Interviewer: What is the target, and where does the binder sit?

Designer: It is the energy transducer TonB from a Deltaproteobacteria bacterium, possibly just one domain. The binder, an antibody Fv, covers a helix and the neighbouring strands and loops. All structures and outcomes here are computed rather than measured, so real binding may differ.

Interviewer: The target sequence is: MARKLGLEGKVVVSFLLTKQGEVKEIRIEESSSHKLLDENAVDTIKKCSSLFPVPPTDVKVRLPISYRLERAFKE

The starting design, numbered sequentially along each chain, is: VH: EVQLQESGAELMKPGASVKISCKATGYNVVEYPMEWIKQRPGHSLEWIGEIDQLVGREYYNEKVKGKVTFTADASSNTAYMQLSSLTSEDSAVYYCARSQFNDSYWGQGTTLTVSS VL: DIELTQSPATLSVTPGDSVSLSCRASQSILSLLHWYQQKSHESPRLLIKYASILESGIPSRFSGSGSGTDFTLSINSVETEDFGVYFCQQVYNYPLTFGGGTKLDIK

Modelled complex:
Amino acid sequence: MARKLGLEGKVVVSFLLTKQGEVKEIRIEESSSHKLLDENAVDTIKKCSSLFPVPPTDVKVRLPISYRLERAFKE
Amino acid sequence: EVQLQESGAELMKPGASVKISCKATGYNVVEYPMEWIKQRPGHSLEWIGEIDQLVGREYYNEKVKGKVTFTADASSNTAYMQLSSLTSEDSAVYYCARSQFNDSYWGQGTTLTVSS
Amino acid sequence: DIELTQSPATLSVTPGDSVSLSCRASQSILSLLHWYQQKSHESPRLLIKYASILESGIPSRFSGSGSGTDFTLSINSVETEDFGVYFCQQVYNYPLTFGGGTKLDIK
């Protein structure tokens, strides 16, 4: 399934991943300069929080997220 | 039901500072970005910036850097914009707004008049 | 900063006319453009989001089109309540700039 994002960029987020598997203290460390991408990045982290591996101790995670155009439908 | 209520009109002297409030109801103000927009009489809308307290980000239009400071207070559910070193060019209506993805909510506007 | 140029600055029409308002961006903003209406002494009201999506509660006589740099707001059969100023805003890149506005006046 192709995802139609008309927007490309990079967002760097950080968060605290606790030994209970919780995501806390989400921050944007580097903005993509695109409001929609920055908001998408934060929303994705919140929605995917239960899918992160649970660490043995609380850790700070720094996560670069790259957004790219998916499949152009040009001829 | 989301509503944004701004503080009342302000009459200020040049050189003073003012703090405009935007009280949110129907959601937690610190969980969504709050934008601020300026409109001088006879001029278009000017985006001032936004505060996103959830992720610790504040964006200021470069044209207002050093003049404007955003804050938000979770306990009163109120966002604030402070303007310093007021001049007549700061006379305008100021709106707070929440615009994220598919939503758009605007305050009623706060008229600031700066006169000597 | 991305500049948005709206034209015409003023458009005088009679109720029942159909009109088109232009917004041109200084660079491609994809489809990341919103349209607002502002009546006298009121806050702006969102009409169209992302160039073509009609906001809930907005009459279907309003429509938006365009992508890249050229965008159009169309009003089919203008009603007396439609008179006011129309602004475009790009939501592509910070700062999220507005156009200069088009005033829709009664002829």

Which contacts does it begin with?

Designer: Heavy-chain Glu50 forms a salt bridge with target Lys35, and heavy-chain Val55 makes a backbone hydrogen bond with target Ile28. Light-chain Leu30, Leu32 and Tyr92 gather around target Leu7.

Interviewer: The first mutant swaps heavy-chain Gln100 to Tyr in CDR-H3 and light-chain Leu96 to Glu in CDR-L3. Does it gain or lose affinity?

Designer: Likely neither, so the start remains the working design. Tyr100 rests against target Glu39, as the glutamine does. Glu96 turns a marginal contact with target Lys35 into a salt bridge, but burying a charge costs water contacts, which may offset the benefit.

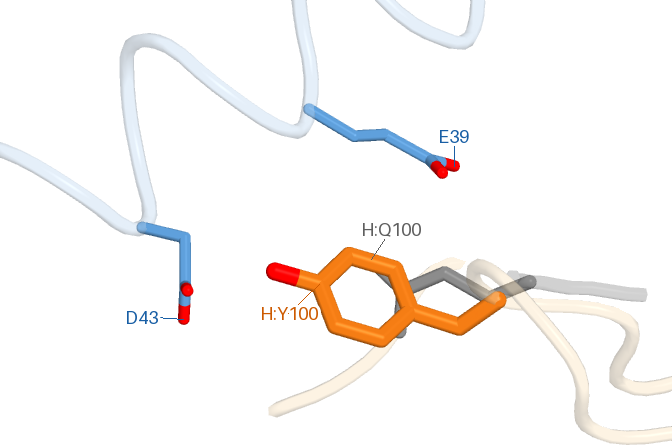
Heavy-chain Gln100 to Tyr near target Glu39 and Asp43, with the old side chain gray, the new one orange and target residues blue. Dashes in these pictures mark polar contacts in a single prediction; the description keeps to bonds found in a majority of the models.

Interviewer: What is the impact of heavy-chain Tyr59 to Arg in CDR-H2, with light-chain Leu30 to Asp and Leu32 to Val in CDR-L1?

Designer: Predicted binding strength decreases, and we keep the start. Tyr59 hydrogen-bonds to target Ser31 and Asp38, and both leucines touch target Leu7. The mutant cannot be placed reliably, so its contacts are unknown. A charge and a shorter side chain plausibly suit Leu7 poorly, but no single swap can be blamed.

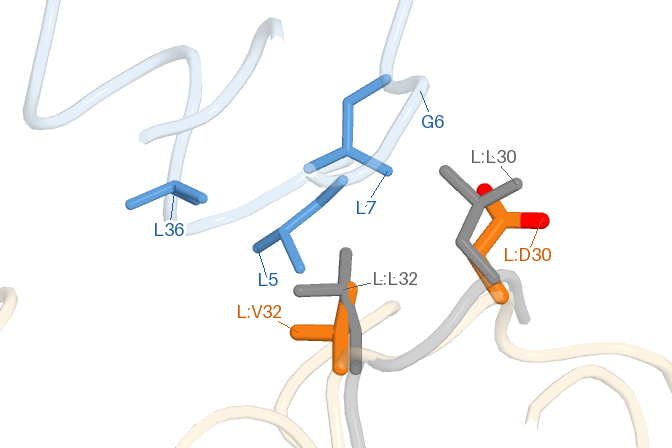
Light-chain Leu30 to Asp and Leu32 to Val, with target Leu5, Gly6, Leu7 and Leu36.

Interviewer: After heavy-chain Gln100 to Asn alone, does the binder attach better?

Designer: No, it is predicted to attach about as before, and Gln100 stays. The shorter amide hardly reaches target Glu39, which suggests that this contact contributes little.

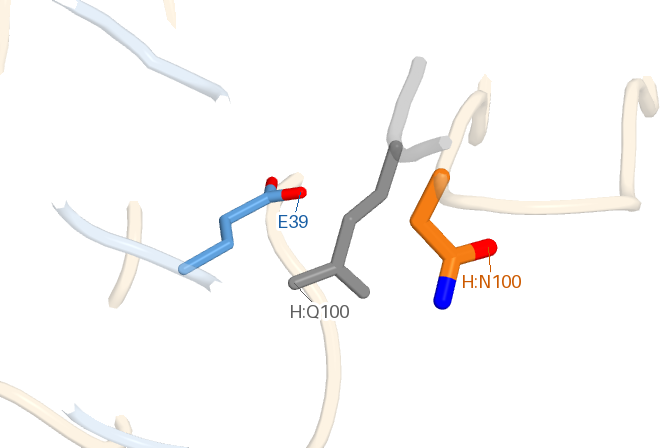
Heavy-chain Gln100 to Asn beside target Glu39.

Interviewer: True or false: heavy-chain Pro33 to Gly, in CDR-H1, weakens binding.

Designer: False; it is predicted to bind better and becomes the working design. The proline only grazes target Lys35 and Glu39, and glycine makes no lasting contact. Elsewhere, light-chain Leu30 gains target Leu5 while heavy-chain Val55 loses target Ile26. Removing the rigid ring may let the Fv settle differently, but the contacts give no clear explanation.

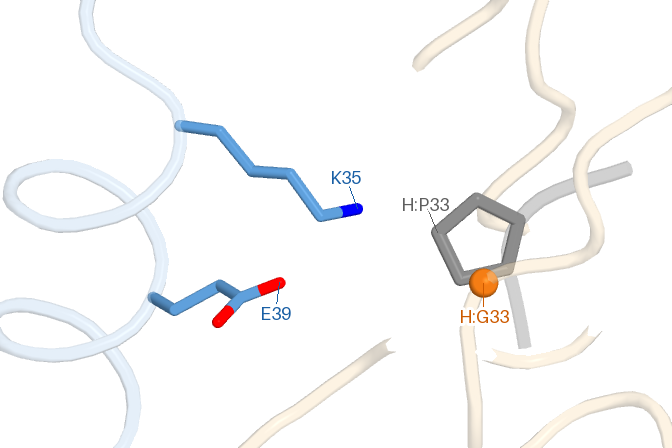
Heavy-chain Pro33 to Gly near target Lys35 and Glu39.

Interviewer: Do heavy-chain Phe101 to Arg in CDR-H3 and light-chain Ser31 to Ile in CDR-L1 make a better binder?

Designer: Yes, by prediction, and both are carried forward. Phe101 lies against acidic target Glu39, whereas arginine forms a salt bridge with target Asp43. Ile31 gives up the serine's hydrogen bond to target Arg3 and instead presses against Arg3, Leu5 and Phe73. Each seems to match its surroundings, one by charge and one by hydrophobic contact, though their shares cannot be separated.

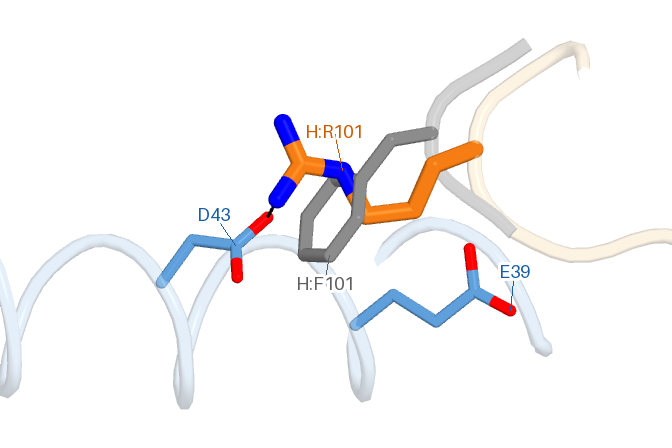
Heavy-chain Phe101 to Arg, with target Glu39 and Asp43.

Interviewer: What is the likely effect of light-chain Ile31 to Leu?

Designer: Likely no real change, so Ile31 stays. Leucine keeps target Arg3 and Leu5 but loses Phe73. Either aliphatic shape appears to cover enough of this patch.

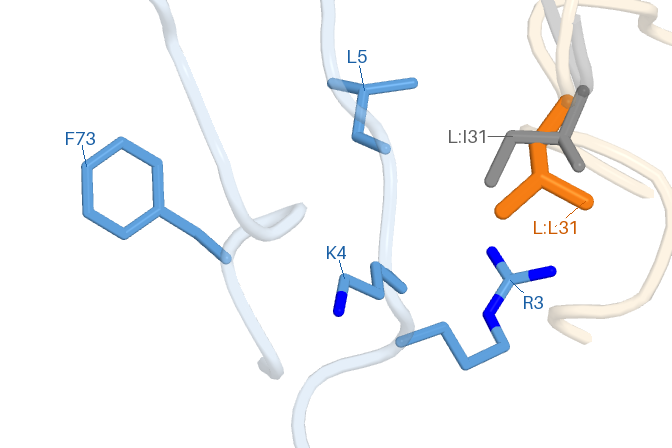
Light-chain Ile31 to Leu, with target Arg3, Lys4, Leu5 and Phe73.

Interviewer: Does affinity rise or fall with heavy-chain Gly56 to Arg in CDR-H2 and light-chain Ile31 to Tyr?

Designer: It is expected to fall sharply, and neither is kept. Gly56 only skims target Arg27, while arginine puts a like charge against it. Tyr31 retains only target Leu5 of the isoleucine's contacts, and light-chain Ser52 loses its hydrogen bond to target Arg3. Repulsion and a poorly fitting ring could both contribute.

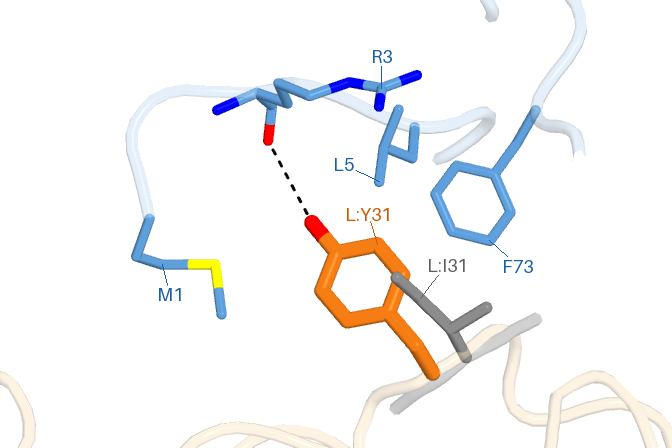
Light-chain Ile31 to Tyr, with target Met1, Arg3, Leu5 and Phe73.

Interviewer: How does heavy-chain Arg57 to Leu, in CDR-H2, affect binding strength?

Designer: Predicted strength is essentially unaffected, and Arg57 stays. The arginine leans on target Ile28, whereas leucine just brushes target Ser31. Neither the charge nor that Ile28 contact seems essential.

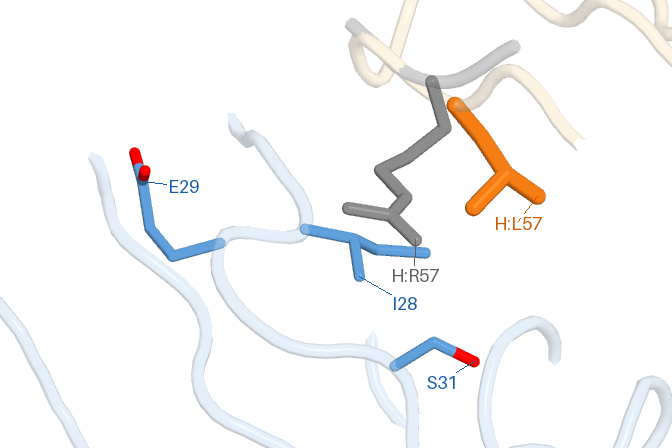
Heavy-chain Arg57 to Leu, with target Ile28, Glu29 and Ser31.

Interviewer: Does it attach better after light-chain Tyr92 to Arg, in CDR-L3?

Designer: No, it is predicted to attach less well, so Tyr92 stays. Arginine preserves the contact with target Leu7 and the backbone hydrogen bond to target His34, but loses the tyrosine's packing against His34. Neighbouring light-chain Asn93 also lets go of target Ser33. The flat ring probably supports this loop better than a flexible, charged chain.

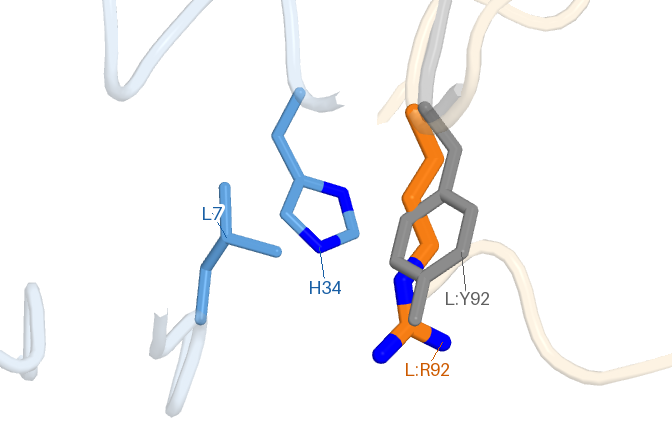
Light-chain Tyr92 to Arg, with target Leu7 and His34.

Interviewer: True or false: heavy-chain Ser99 to Thr in CDR-H3, with light-chain Asn93 to Ile in CDR-L3, weakens binding.

Designer: False; predicted binding improves, and this is the new working design. Ile93 trades a hydrogen bond to target Ser33 for packing across both Ser33 and His34. Thr99, like the serine, scarcely meets target Lys35, but heavy-chain Glu35 gains a salt bridge to that lysine. The broader packing or the added charge pair might be responsible; neither swap is tested alone.

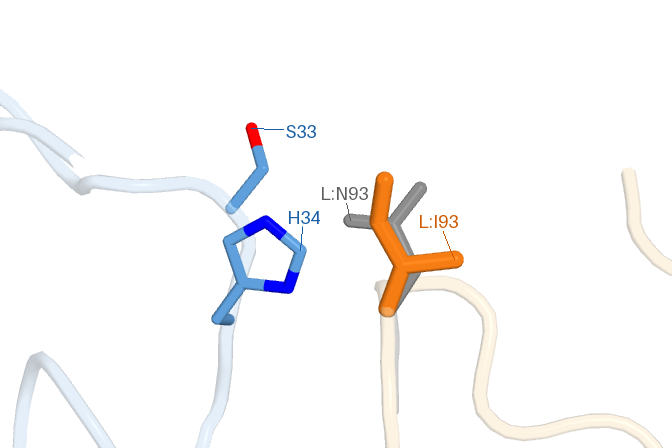
Light-chain Asn93 to Ile, with target Ser33 and His34.

Interviewer: Is it a better binder with heavy-chain Arg57 to Tyr and Arg101 to Gly, plus light-chain Ile53 to Thr in CDR-L2?

Designer: No, it is a poorer one in the prediction, and all are dropped. Gly101 loses the arginine's salt bridge to target Asp43 and its backbone hydrogen bond to target Glu39. Thr53 exchanges packing on target Phe73 for a hydrogen bond to target Arg3, and position 57 shifts from target Ile28 to Ser31. Losing the grip on the acidic helix is a plausible cause, though not an isolated one.

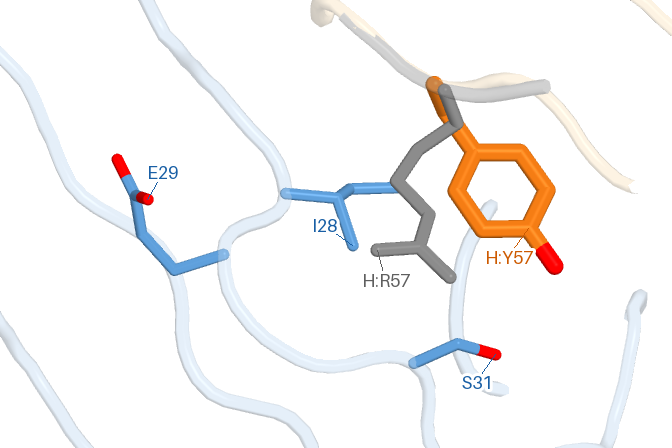
Heavy-chain Arg57 to Tyr, with target Ile28, Glu29 and Ser31.

Interviewer: What is the likely effect of heavy-chain Glu31 to Asp in CDR-H1 and Arg57 to Phe, with light-chain Leu54 to Gln in CDR-L2?

Designer: Likely a gain in binding, and all three enter the working design. Phe57 lies on target Ser31 in place of the arginine's Ile28 contact. The other two positions make no sustained target contact before or after. The ring may offer a useful flat surface, but tyrosine makes the same contact in the previous mutant, so the contacts do not settle the cause.

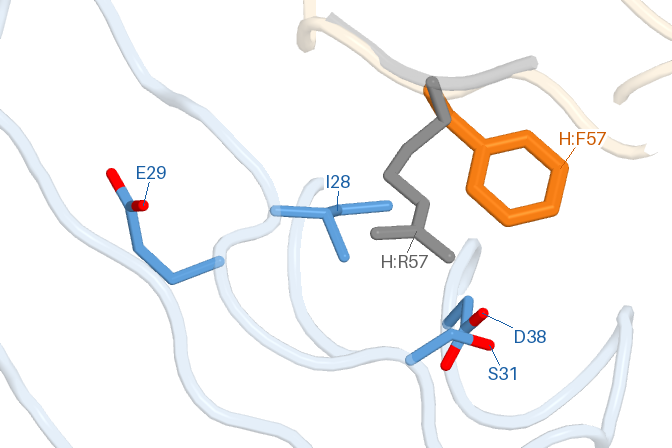
Heavy-chain Arg57 to Phe, with target Ile28, Glu29, Ser31 and Asp38.

Interviewer: Is affinity gained or lost with heavy-chain Val55 to Ile in CDR-H2 and light-chain Leu32 to Glu?

Designer: A large loss is predicted, so neither stays. Ile55 keeps the valine's backbone hydrogen bond and its packing on target Ile28 and Val42. Glu32 abandons target Leu5 and Leu7 for a salt bridge with target Arg71, while light-chain Ile31 and Ser52 lose target Arg3. I suspect the charge disrupts the hydrophobic patch, although the bulkier Ile55 could also matter.

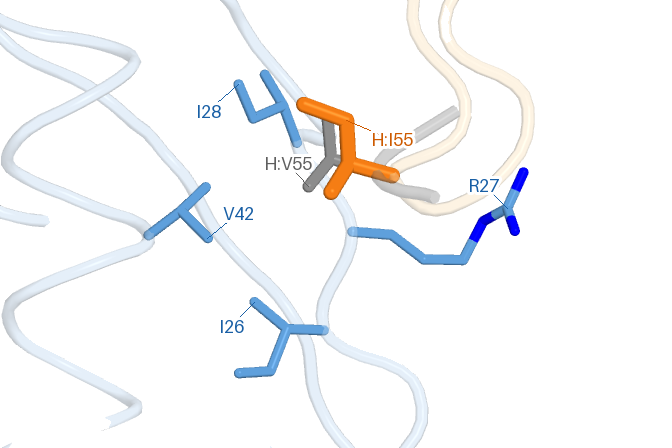
Heavy-chain Val55 to Ile, with target Ile26, Arg27, Ile28 and Val42.

Interviewer: What is the impact of heavy-chain Phe57 to Leu and Gln100 to Lys, with light-chain Leu30 to Val?

Designer: Predicted binding strength drops steeply, and the working design stands. Leu57 leaves target Ser31 and only grazes Asp38. Lys100 hardly reaches target Glu39 despite the opposite charge, and heavy-chain Arg101 loses its backbone hydrogen bond there. The shorter Val30 keeps target Leu5 but loses Leu7. These losses may add up.

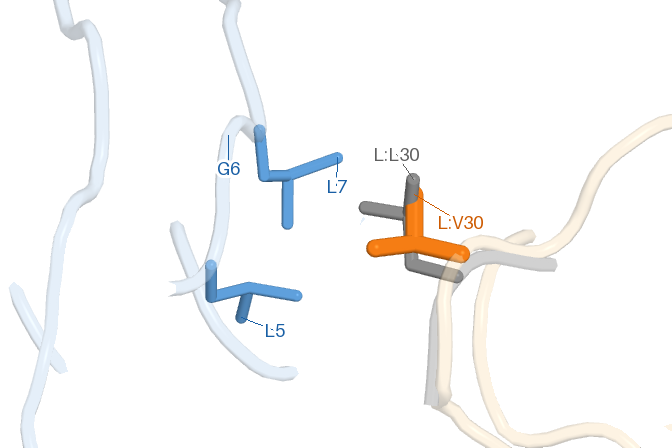
Light-chain Leu30 to Val, with target Leu5, Gly6 and Leu7.

Interviewer: After light-chain Leu32 to Val and Tyr92 to Asn, does it attach better?

Designer: No, it is expected to attach less well, and both are discarded. Val32 moves from target Leu5 and Leu7 to Leu36. Asn92 also leaves Leu7, while hydrogen-bonding to the backbone of target Lys35 and Leu36. Those bonds apparently fail to repay the lost hydrophobic cover, especially as light-chain Leu30 loses target Leu5 too.

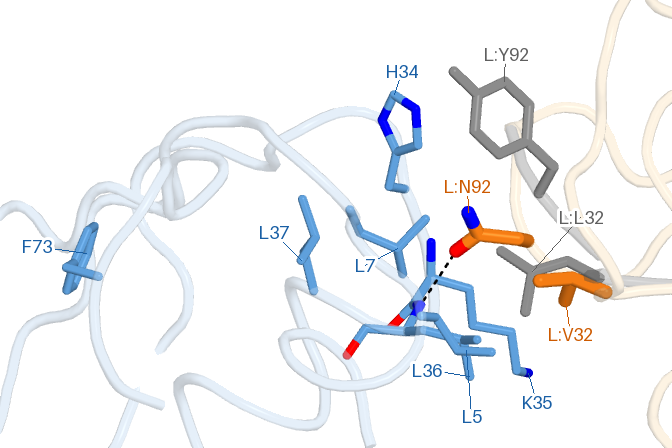
Light-chain Tyr92 to Asn and Leu32 to Val, with target Leu5, Leu7, His34, Lys35, Leu36 and Phe73.

Interviewer: True or false: light-chain Leu30 to Arg, with Tyr50 to Trp in CDR-L2, weakens binding.

Designer: True, it is predicted to bind less well, so neither is kept. Arg30 only skims target Leu5 and Leu7, where leucine packs. Trp50 contacts target Leu36, giving up the tyrosine's Phe73 contact and backbone hydrogen bond to target Arg3. The charge and the larger ring may each unsettle this patch.

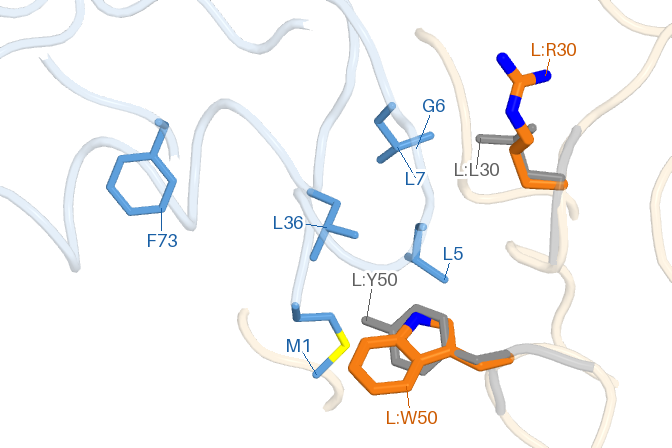
Light-chain Leu30 to Arg and Tyr50 to Trp, with target Met1, Leu5, Gly6, Leu7, Leu36 and Phe73.

Interviewer: Which design is best overall?

Designer: The one carrying heavy-chain Asp31, Gly33, Phe57, Thr99 and Arg101, with light-chain Ile31, Gln54 and Ile93. It is predicted to bind far better than the start, with a confidently modelled interface.

Its sequence is: VH: EVQLQESGAELMKPGASVKISCKATGYNVVDYGMEWIKQRPGHSLEWIGEIDQLVGFEYYNEKVKGKVTFTADASSNTAYMQLSSLTSEDSAVYYCARTQRNDSYWGQGTTLTVSS VL: DIELTQSPATLSVTPGDSVSLSCRASQSILILLHWYQQKSHESPRLLIKYASIQESGIPSRFSGSGSGTDFTLSINSVETEDFGVYFCQQVYIYPLTFGGGTKLDIK

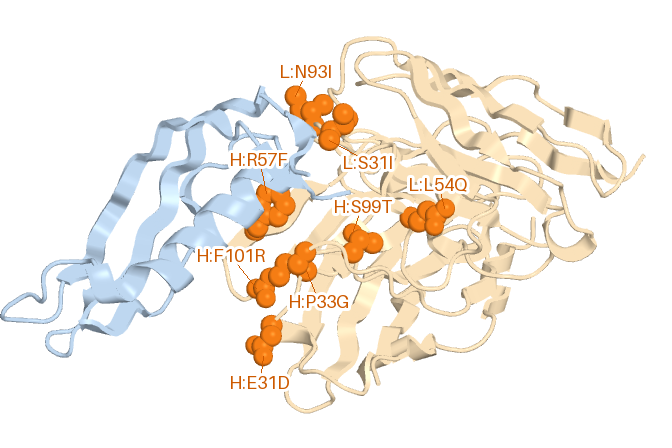
The final complex, with the target pale blue, the binder pale orange and side chains that differ from the start as orange spheres.

Interviewer: What does this target want from a binder?

Designer: The predictions favor hydrophobic cover over target Leu5, Leu7 and Phe73: light-chain leucines at 30 and 32, isoleucine or leucine at 31, and Tyr50 and Ile53 alongside. At target Ser33 and His34, they favor light-chain Tyr92 and Ile93, with Tyr94 making a backbone hydrogen bond.

On the heavy chain, they favor Glu50 against target Lys35, Arg101 against target Asp43, Val55 pairing with target Ile28, and glycine at 33. Phe57 belongs to the best design, though its own contribution is uncertain, and position 100 tolerates either amide.

They disfavor mutants that charge or shorten light-chain 30, 32 or 92, strip heavy-chain 101 of its side chain, or put arginine beside target Arg27. Most of that evidence comes from combined swaps, but mutants that trade away packing on target Leu7 for new polar bonds are consistently predicted to bind less well.